Mutating a minibinder against a DinB-like domain-containing protein

The target was a DinB-like domain-containing protein from Chloroflexota, possibly a single domain of it.

Target sequence: MSKRASDPTAILARYVNGPTELEAAIVGFTEAELDTALDDESWTIRQIVHHVVDGDDIWKICVKIALGNSEATFSLQWYWDLPQTRWAESWAYAERPLEPSLALFAANRRHVEQLVQAIPGAWEREIMVEWPHQEKERVTVGWVIEMQASHVMGHVEDIQNIWQARKL

Starting minibinder: MIEILGGGEIEEVDDEDVKAIITYPVKAFGLERELRVPITDEVDVEDVEREAEANDHFVVITVKYNGETHILRKFV

In silico complex, binder last:
């Protein structure tokens, strides 16, 4: 679509608030409740939380590369090579406690906020991203931040839907 | 793992910046959601071509209008 300039202040505020929204969505859940899914072919709440945090951590590196060397190419070929369910298994999403992941998520979002606020022109810094099949696209730091701000909120909705469905 | 459940409905919107929204219902990791693609350019919605394709990681949405092609990647 059009690359119309978005309101960076509003987007950054939503980005930074994502960890608070995610923690609010799971506050007070027991370990058994965190292991709730819509069915036995679906991710549990625990798995969703780890997925959000790892995706954020991966794309935080993209932001930092763009801010340090905008001529670099950011590639996730190592990640694209396997389905996300394989990464969920390999990274033990079904088993790990949430606290270290939640702490990382909050710290990473504030870290990116600090960088963007401290570096002139940070929002508009570009980087080449390599997609599957060696397809390349130039994106901005602002694009990455907005994409990640939206990603967590989609999963907050997923968690809320799992809880509502199981409560009935 | 990511399944596209519909053909990309498009609706005009009355907004300062967004003129139309394309909506794709999807299922990812057992969870149903809508992927929304805003169009900020003036457009005749009847002339908007759109197509979606999923891989294991995201959905690629191709939108064509006014002689332009836009490729968007939506993560789930």
């Amino acid at each position: 679509m059009s690359k119309r300039a978005s309101d960076p202040t509003a987007i950054l505020a939503r980005y930074v608030n994502g960890p608070t929204e995610l923690e609010a969505a799971i506050v007070g859940f027991t370990e058994a409740e965190l292991d709730t899914a819509l069915d036995d072919e679906s991710w549990t709440i625990r798995q969703i939380v780890h997925h959000v945090v790892d995706g954020d951590d991966i794309w935080k590196i993209c932001v930092k590369i763009a801010l340090g060397n905008s001529e670099a190419t950011f590639s996730l070929q190592w990640y694209w090579d396997l389905p996300q369910t394989r990464w969920a298994e390999s990274w033990a999403y079904a088993e790990r406690p949430l606290e270290p992941s939640l702490a990382l998520f909050a710290a990473n979002r504030r870290h990116v906020e600090q960088l963007v606020q401290a570096i002139p022109g940070a929002w508009e810094r570009e980087i080449m991203v390599e997609w599957p099949h060696q397809e390349k696209e130039r994106v901005t730091v602002g694009w990455v931040i907005e994409m990640q701000a939206s990603h967590v909120m989609g999963h907050v909705e997923d968690i809320q839907n799992i809880w509502q469905a199981r409560k009935l | 793992m990511i399944e596209i459940l519909g053909g990309g409905e498009i609706e005009e919107v009355d907004d300062e910046d967004v003129k139309a929204i394309i909506t794709y219902p999807v299922k990812a990791f057992g969870l149903e959601r809508e992927l929304r693609v805003p169009i900020t350019d003036e457009v005749d919605v009847e002339d908007v071509e759109r197509e979606a394709e999923a891989n294991d990681h995201f959905v690629v949405i191709t939108v064509k209008y006014n002689g332009e092609t836009h490729i968007l990647r939506k993560f789930v």

All structures and outcomes here were computed, not measured, with each effect judged by comparing predicted interfaces.

The first step made Leu72→Phe and Arg73→Met in the binder's last strand, and the variant ranked worse than the starting design. Arg73 had rested against the target's Trp131 and formed salt bridges with its Glu135 and Glu137. Methionine kept the tryptophan contact but had no charge to offer the glutamates, a plausible source of the loss. Phe72 also gave up leucine's contact with the target's Met1.

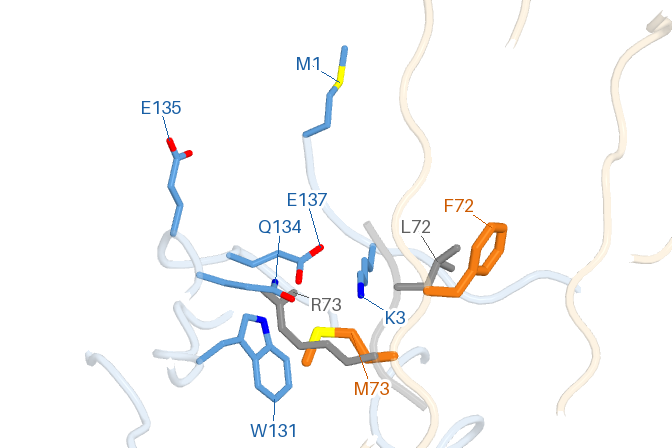
Arg73→Met and Leu72→Phe with target Met1, Trp131, Glu135 and Glu137, showing old side chains in gray, new ones in orange and target residues in blue. Throughout, dashed lines are the polar contacts of just the one model drawn; the discussion ignores those that don't recur across predictions.

The second step paired Leu72→Phe with Tyr65→Phe, and predicted affinity stayed about level, so the starting design remained the running best. Both strand positions lost their contact with the target's Met1, as did the binder's Val37 and His70. That suggested the target's N-terminus contributed little, and made Arg73→Met the likelier cause of the previous loss.

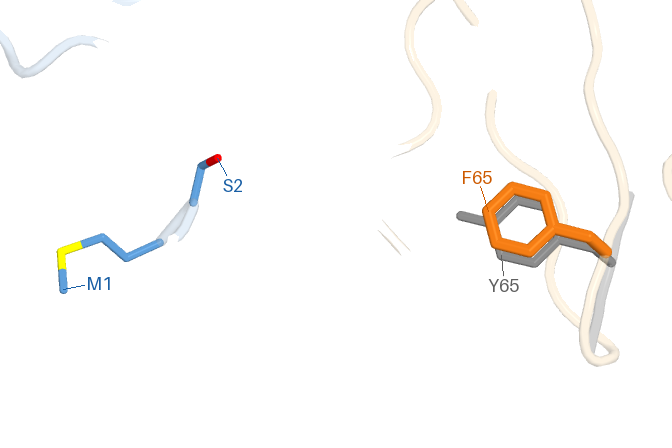
Tyr65→Phe with target Met1 and Ser2.

Next came His57→Gln and Arg73→Trp, which came out far behind in the prediction. The model could not place this variant reliably, leaving only the old contacts to reason from. His57, in a binder loop, had hydrogen-bonded to the backbone of target Tyr79 and Leu82 while nestling against Tyr79, Trp80 and Gln84. Glutamine can form hydrogen bonds but lacks the flat ring, and tryptophan at 73 could not replace the salt bridges. Either might have been costly.

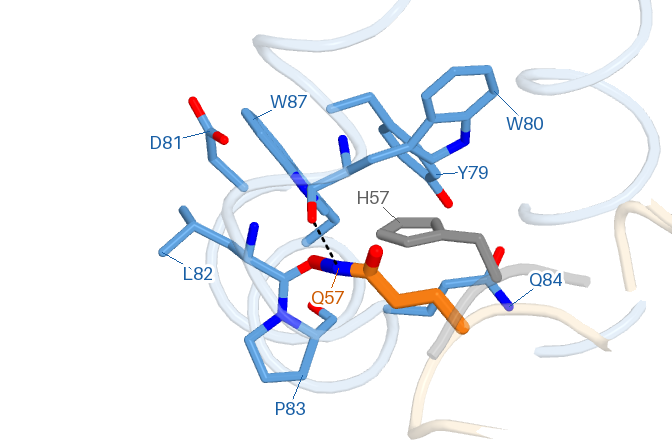
His57→Gln with target Tyr79, Trp80, Leu82 and Gln84.

Glu32→Asn, Asp56→Glu and Val76→Thr together gave a predicted loss. Strand position 32 had no consistent contact before or after, and loop position 56 still touched the target's Pro83. The clearest change was at the binder's C-terminal residue, 76, whose backbone traded hydrogen bonds with target His51 and His151 for one with His155. The chain end may have settled less well, though the three mutations could not be separated.

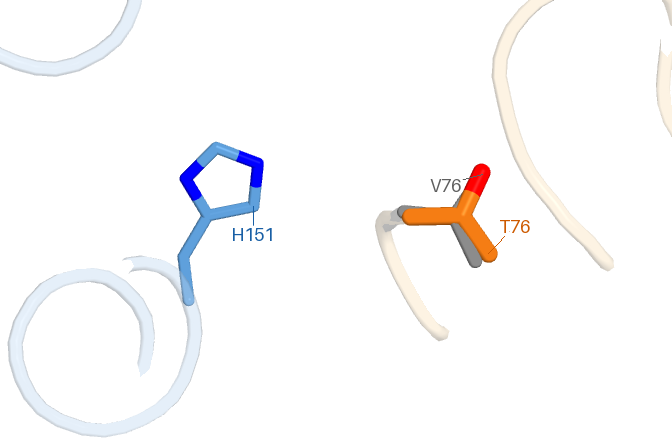
Val76→Thr with target His151.

With Asp41→Glu, Val45→Lys and Val76→Glu, all in binder loops, predicted affinity fell sharply and the docking became uncertain. Asp41 had only grazed the target's Ser2, and Val45 had made no lasting contact. Suspicion therefore fell on position 76, where an added negative charge might have disturbed the backbone bonds to the target's histidines.

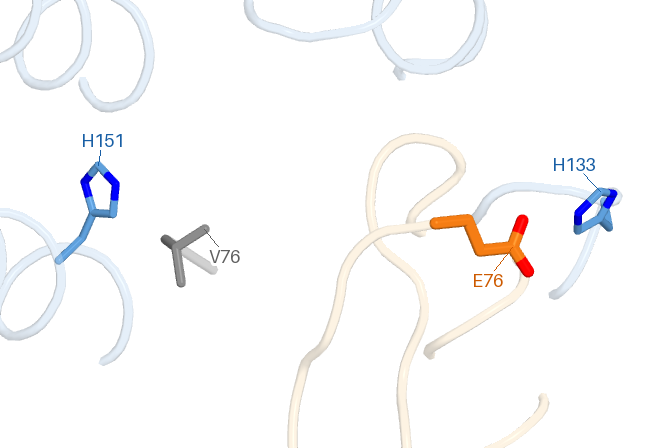
Val76→Glu, laid onto the earlier design's pose, with target His133 and His151.

The sixth step, Leu31→Glu with Phe75→Thr, ranked far worse and yielded no dependable binding mode. Both strand residues had made hydrophobic contacts: Leu31 with target Leu38, Ile48 and Ile162, and Phe75 with Trp59, Trp131 and Met147. Leu31 also lay against the target's Asp158, which would be expected to repel a glutamate. Threonine was probably too small and polar to stand in for the ring.

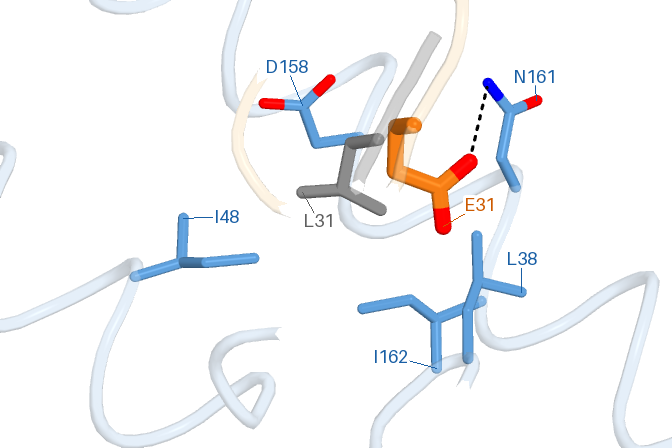
Leu31→Glu with target Leu38, Ile48, Asp158 and Ile162.

Asp56→Lys, Val63→Thr and Arg73→Glu were computed to be strongly unfavorable, with no trustworthy arrangement of the chains. Asp56 had touched the target's Pro83, and Val63, on a strand, its Met1. The most obvious liability was the charge reversal at 73, which put an acid where arginine had paired with target Glu135 and Glu137.

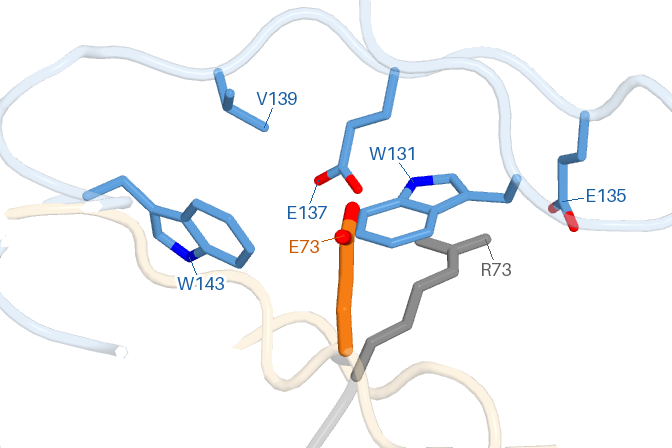
Arg73→Glu, laid onto the earlier design's pose, with target Trp131, Glu135 and Glu137.

Combining Leu31→Ser, Tyr65→Gln and Phe75→Tyr produced a large predicted loss, and the model found no convincing fit. Serine could cover little of the target surface around Leu38 and Ile162, while tyrosine brought a hydroxyl to a position surrounded by the target's Trp59, Trp131 and Met147. Tyr65 had touched only target Met1, so its replacement seemed the least likely cause.

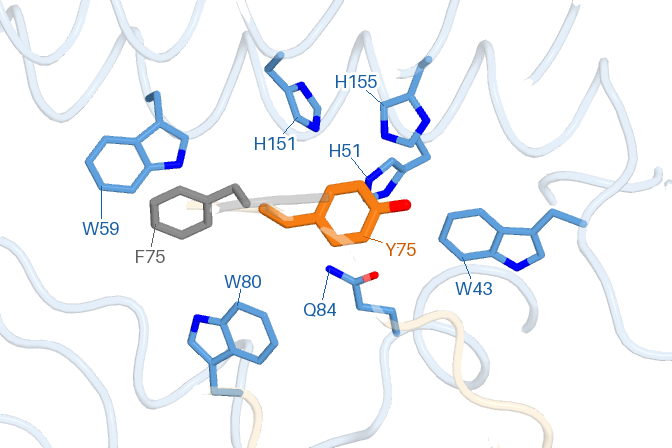
Phe75→Tyr with target His51, Trp59, Trp80 and His151.

Arg33→Leu and Asp56→Ser also came out far behind in the prediction, without a reliable placement. Arg33, on a binder strand, had lain over the target's Gly154 and formed a salt bridge with Asp158. Leucine would leave that acid without its partner, a reasonable explanation, although changing the residue beside target Pro83 may have mattered too.

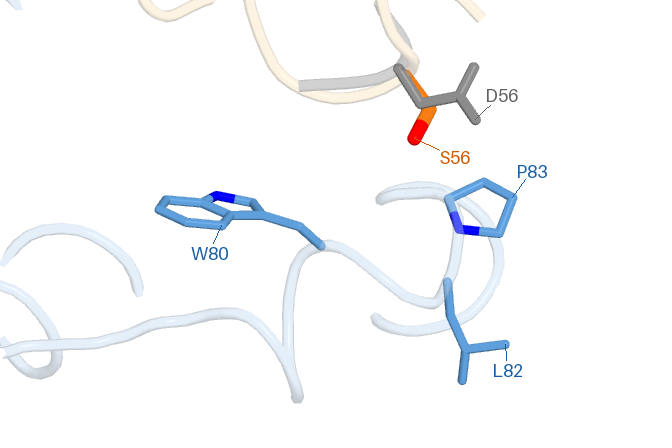
Asp56→Ser with target Trp80, Leu82 and Pro83.

The tenth step introduced Thr40→His and Val76→Pro. Predicted affinity dropped steeply, and the binder's position was left in doubt. Thr40, in a loop, had hydrogen-bonded to the target's Ser2 and touched Arg4. Val76 had bonded through its backbone, and proline, which restricts backbone shape and has no amide hydrogen, could have upset that geometry.

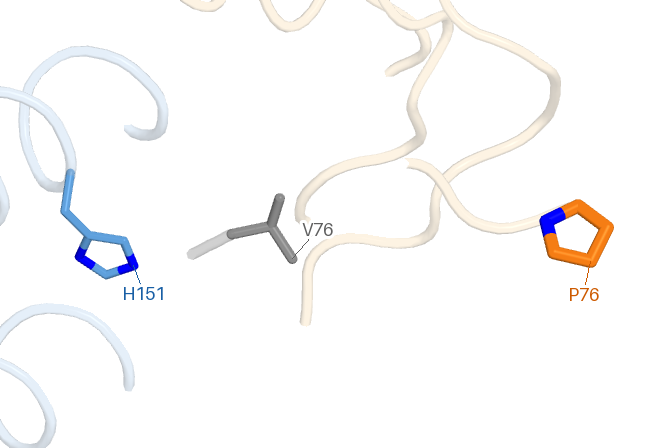
Val76→Pro, laid onto the earlier design's pose, with target His151.

Thr40→Gln with Phe75→Arg ranked worse. Gln40 lost the hydrogen bond to target Ser2 and merely brushed Ser6. Arg75 still lay against the target's Trp59 and Met147 and added hydrogen bonds to Gln148 and His151, but it no longer touched Trp131. The new bonds may not have repaid the cost of putting a charge in a largely hydrophobic pocket.

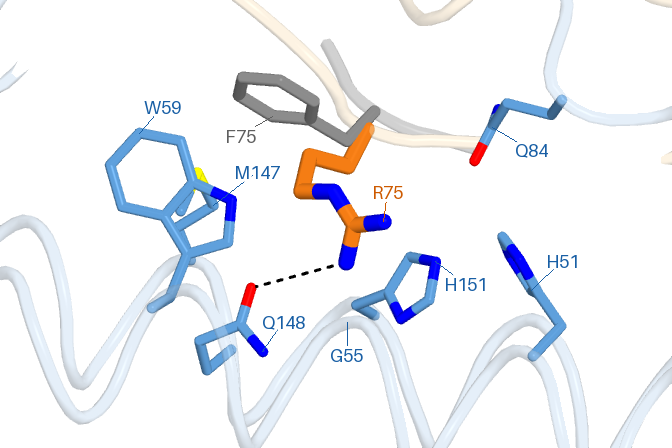
Phe75→Arg with target Trp59, Met147, Gln148 and His151.

Phe75→Leu and Val76→Phe came out ahead in the prediction, and this variant became the running best. Leu75 kept the contacts with target Trp59, Trp131 and Met147, so the pocket apparently did not require an aromatic ring. The backbone of Phe76 held on to the target's His51 and bonded to Gln84 in place of His151. The chain end may have sat better, but neither mutation could be credited alone.

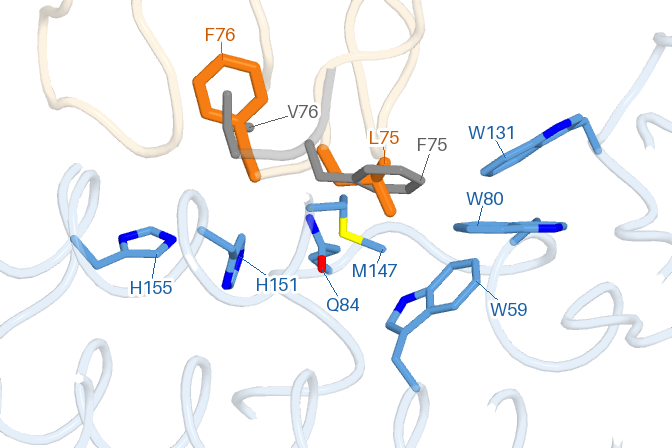
Phe75→Leu and Val76→Phe with target Trp59, Gln84, Trp131, Met147 and His151.

On that background, Leu31→Gln and Arg33→Lys raised predicted affinity, and both were carried forward. Gln31 gave up leucine's contact with target Ile162 but stayed against Leu38 and Asp158, adding hydrogen bonds to Asn161 and the backbone of Asp158. A neutral amide plausibly suited this partly polar site, having the reach that serine lacked without the charge of glutamate. Lys33 left the target's Gly154 but preserved the salt bridge to Asp158.

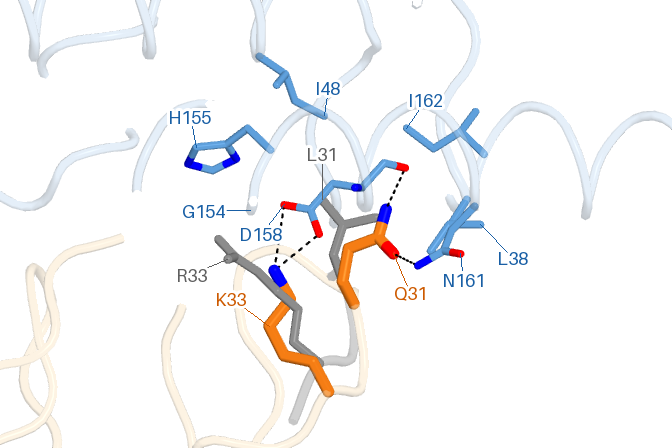
Leu31→Gln and Arg33→Lys with target Leu38, Gly154, Asp158, Asn161 and Ile162.

The fourteenth step, Phe58→Met with Leu75→Phe, ranked about the same and was not kept. Met58, on a binder strand, retained contact with target Trp80 and Pro132 but lost Trp131. Phe75 touched the target's Trp131 and Met147 and exchanged Trp59 for Trp143. Both sites seemed to accept more than one sizable hydrophobic side chain, though opposing effects could have cancelled.

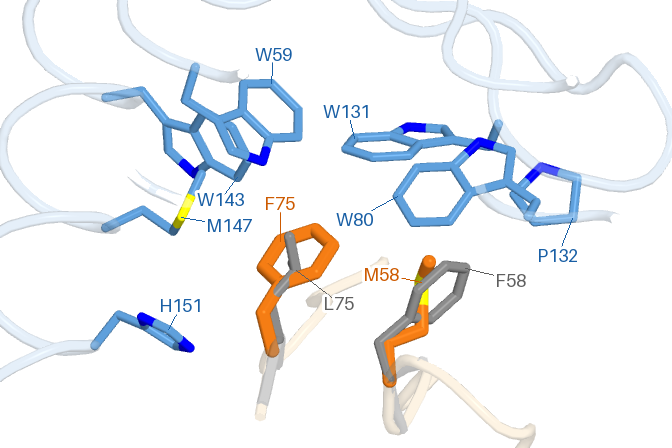
Leu75→Phe and Phe58→Met with target Trp59, Trp80, Trp131, Pro132, Trp143 and Met147.

Thr40→Asn, Phe58→Met and Phe76→Tyr brought a predicted gain and formed the new running best. This time Met58 touched target Trp80, Trp131 and Pro132, just as phenylalanine had. Tyr76 kept the backbone bonds to the target's His51 and Gln84, while Asn40 lost threonine's contacts with Met1 and Ser2. These contacts did not explain the gain, but they again suggested that the target's N-terminus was dispensable.

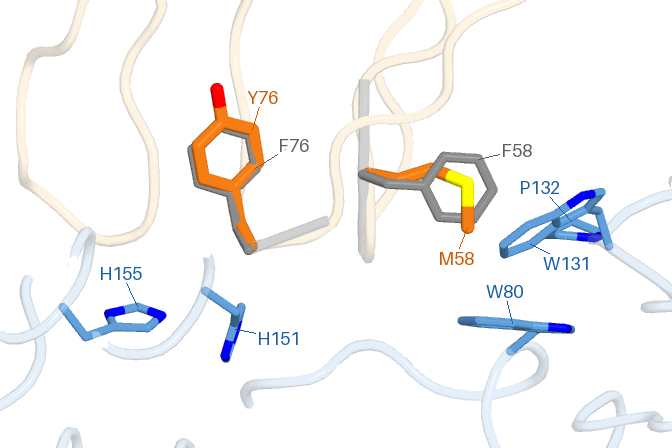
Phe76→Tyr and Phe58→Met with target Trp80, Trp131, Pro132 and His151.

Gln31→Met, Met58→Ala and Leu72→Arg were computed to be highly unfavorable, and the model no longer settled on a credible complex. Methionine could not reproduce Gln31's hydrogen bonds to target Asp158 and Asn161, and alanine would leave a gap beside Trp80, Trp131 and Pro132. Leu72 had no regular target contact in the running best, so the other two mutations were the stronger suspects.

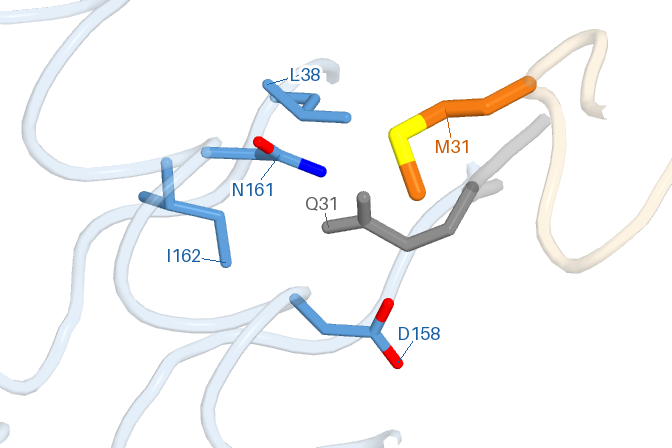
Gln31→Met, laid onto the earlier design's pose, with target Leu38, Asp158, Asn161 and Ile162.

Lys33→Arg and Tyr76→Leu left predicted affinity essentially unchanged, and the running best stood. Arg33 kept the salt bridge to target Asp158, touched Gly154 and hydrogen-bonded to His155, with no net benefit for the pair. Leu76 made the same backbone bonds to the target's His51 and Gln84 as tyrosine, suggesting that a ring was not essential there.

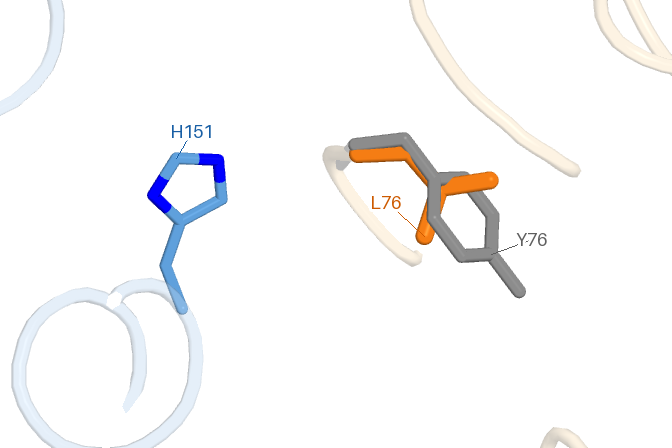
Tyr76→Leu with target His151.

The best design overall was the one from the fifteenth step, carrying Leu31→Gln, Arg33→Lys, Thr40→Asn, Phe58→Met, Phe75→Leu and Val76→Tyr. It ranked far better than the start, and its interface was predicted with confidence.

Final sequence: MIEILGGGEIEEVDDEDVKAIITYPVKAFGQEKELRVPINDEVDVEDVEREAEANDHMVVITVKYNGETHILRKLY

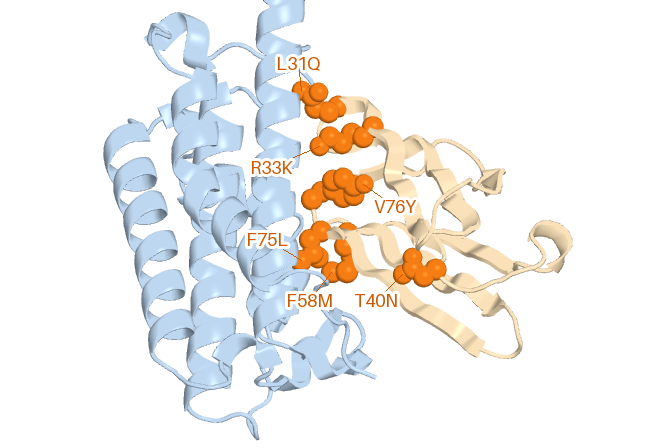
The whole final complex, with the target in pale blue, the binder in pale orange and side chains that differ from the start as orange spheres.

Although mutations always came in groups, the predictions favored a consistent pattern. They favored positive charge at two binder positions: arginine at 73, facing the target's Glu135 and Glu137, and lysine or arginine at 33, facing Asp158. They favored substantial hydrophobic side chains at two more: methionine or phenylalanine at 58, against target Trp80, Trp131 and Pro132, and leucine or phenylalanine at 75, in the pocket of Trp59, Trp131 and Met147. Glutamine at 31 suited the target's Asp158 and Asn161, and tyrosine, phenylalanine or leucine at 76 supported backbone bonds to His51 and Gln84. The best design also kept Phe29 against target Trp43 and Gln84, Asp56 beside Pro83, and His57 bonded to the backbone of Tyr79 and Leu82.

The predictions argued against removing or reversing either positive charge, replacing Asp56 or His57, shrinking 58 to alanine, or putting polar or charged residues at 75. Variants with glutamate, serine or methionine at 31, or with threonine, glutamate or proline at 76, also fell behind. Contacts with the target's N-terminus appeared to offer little, and the best design did without them.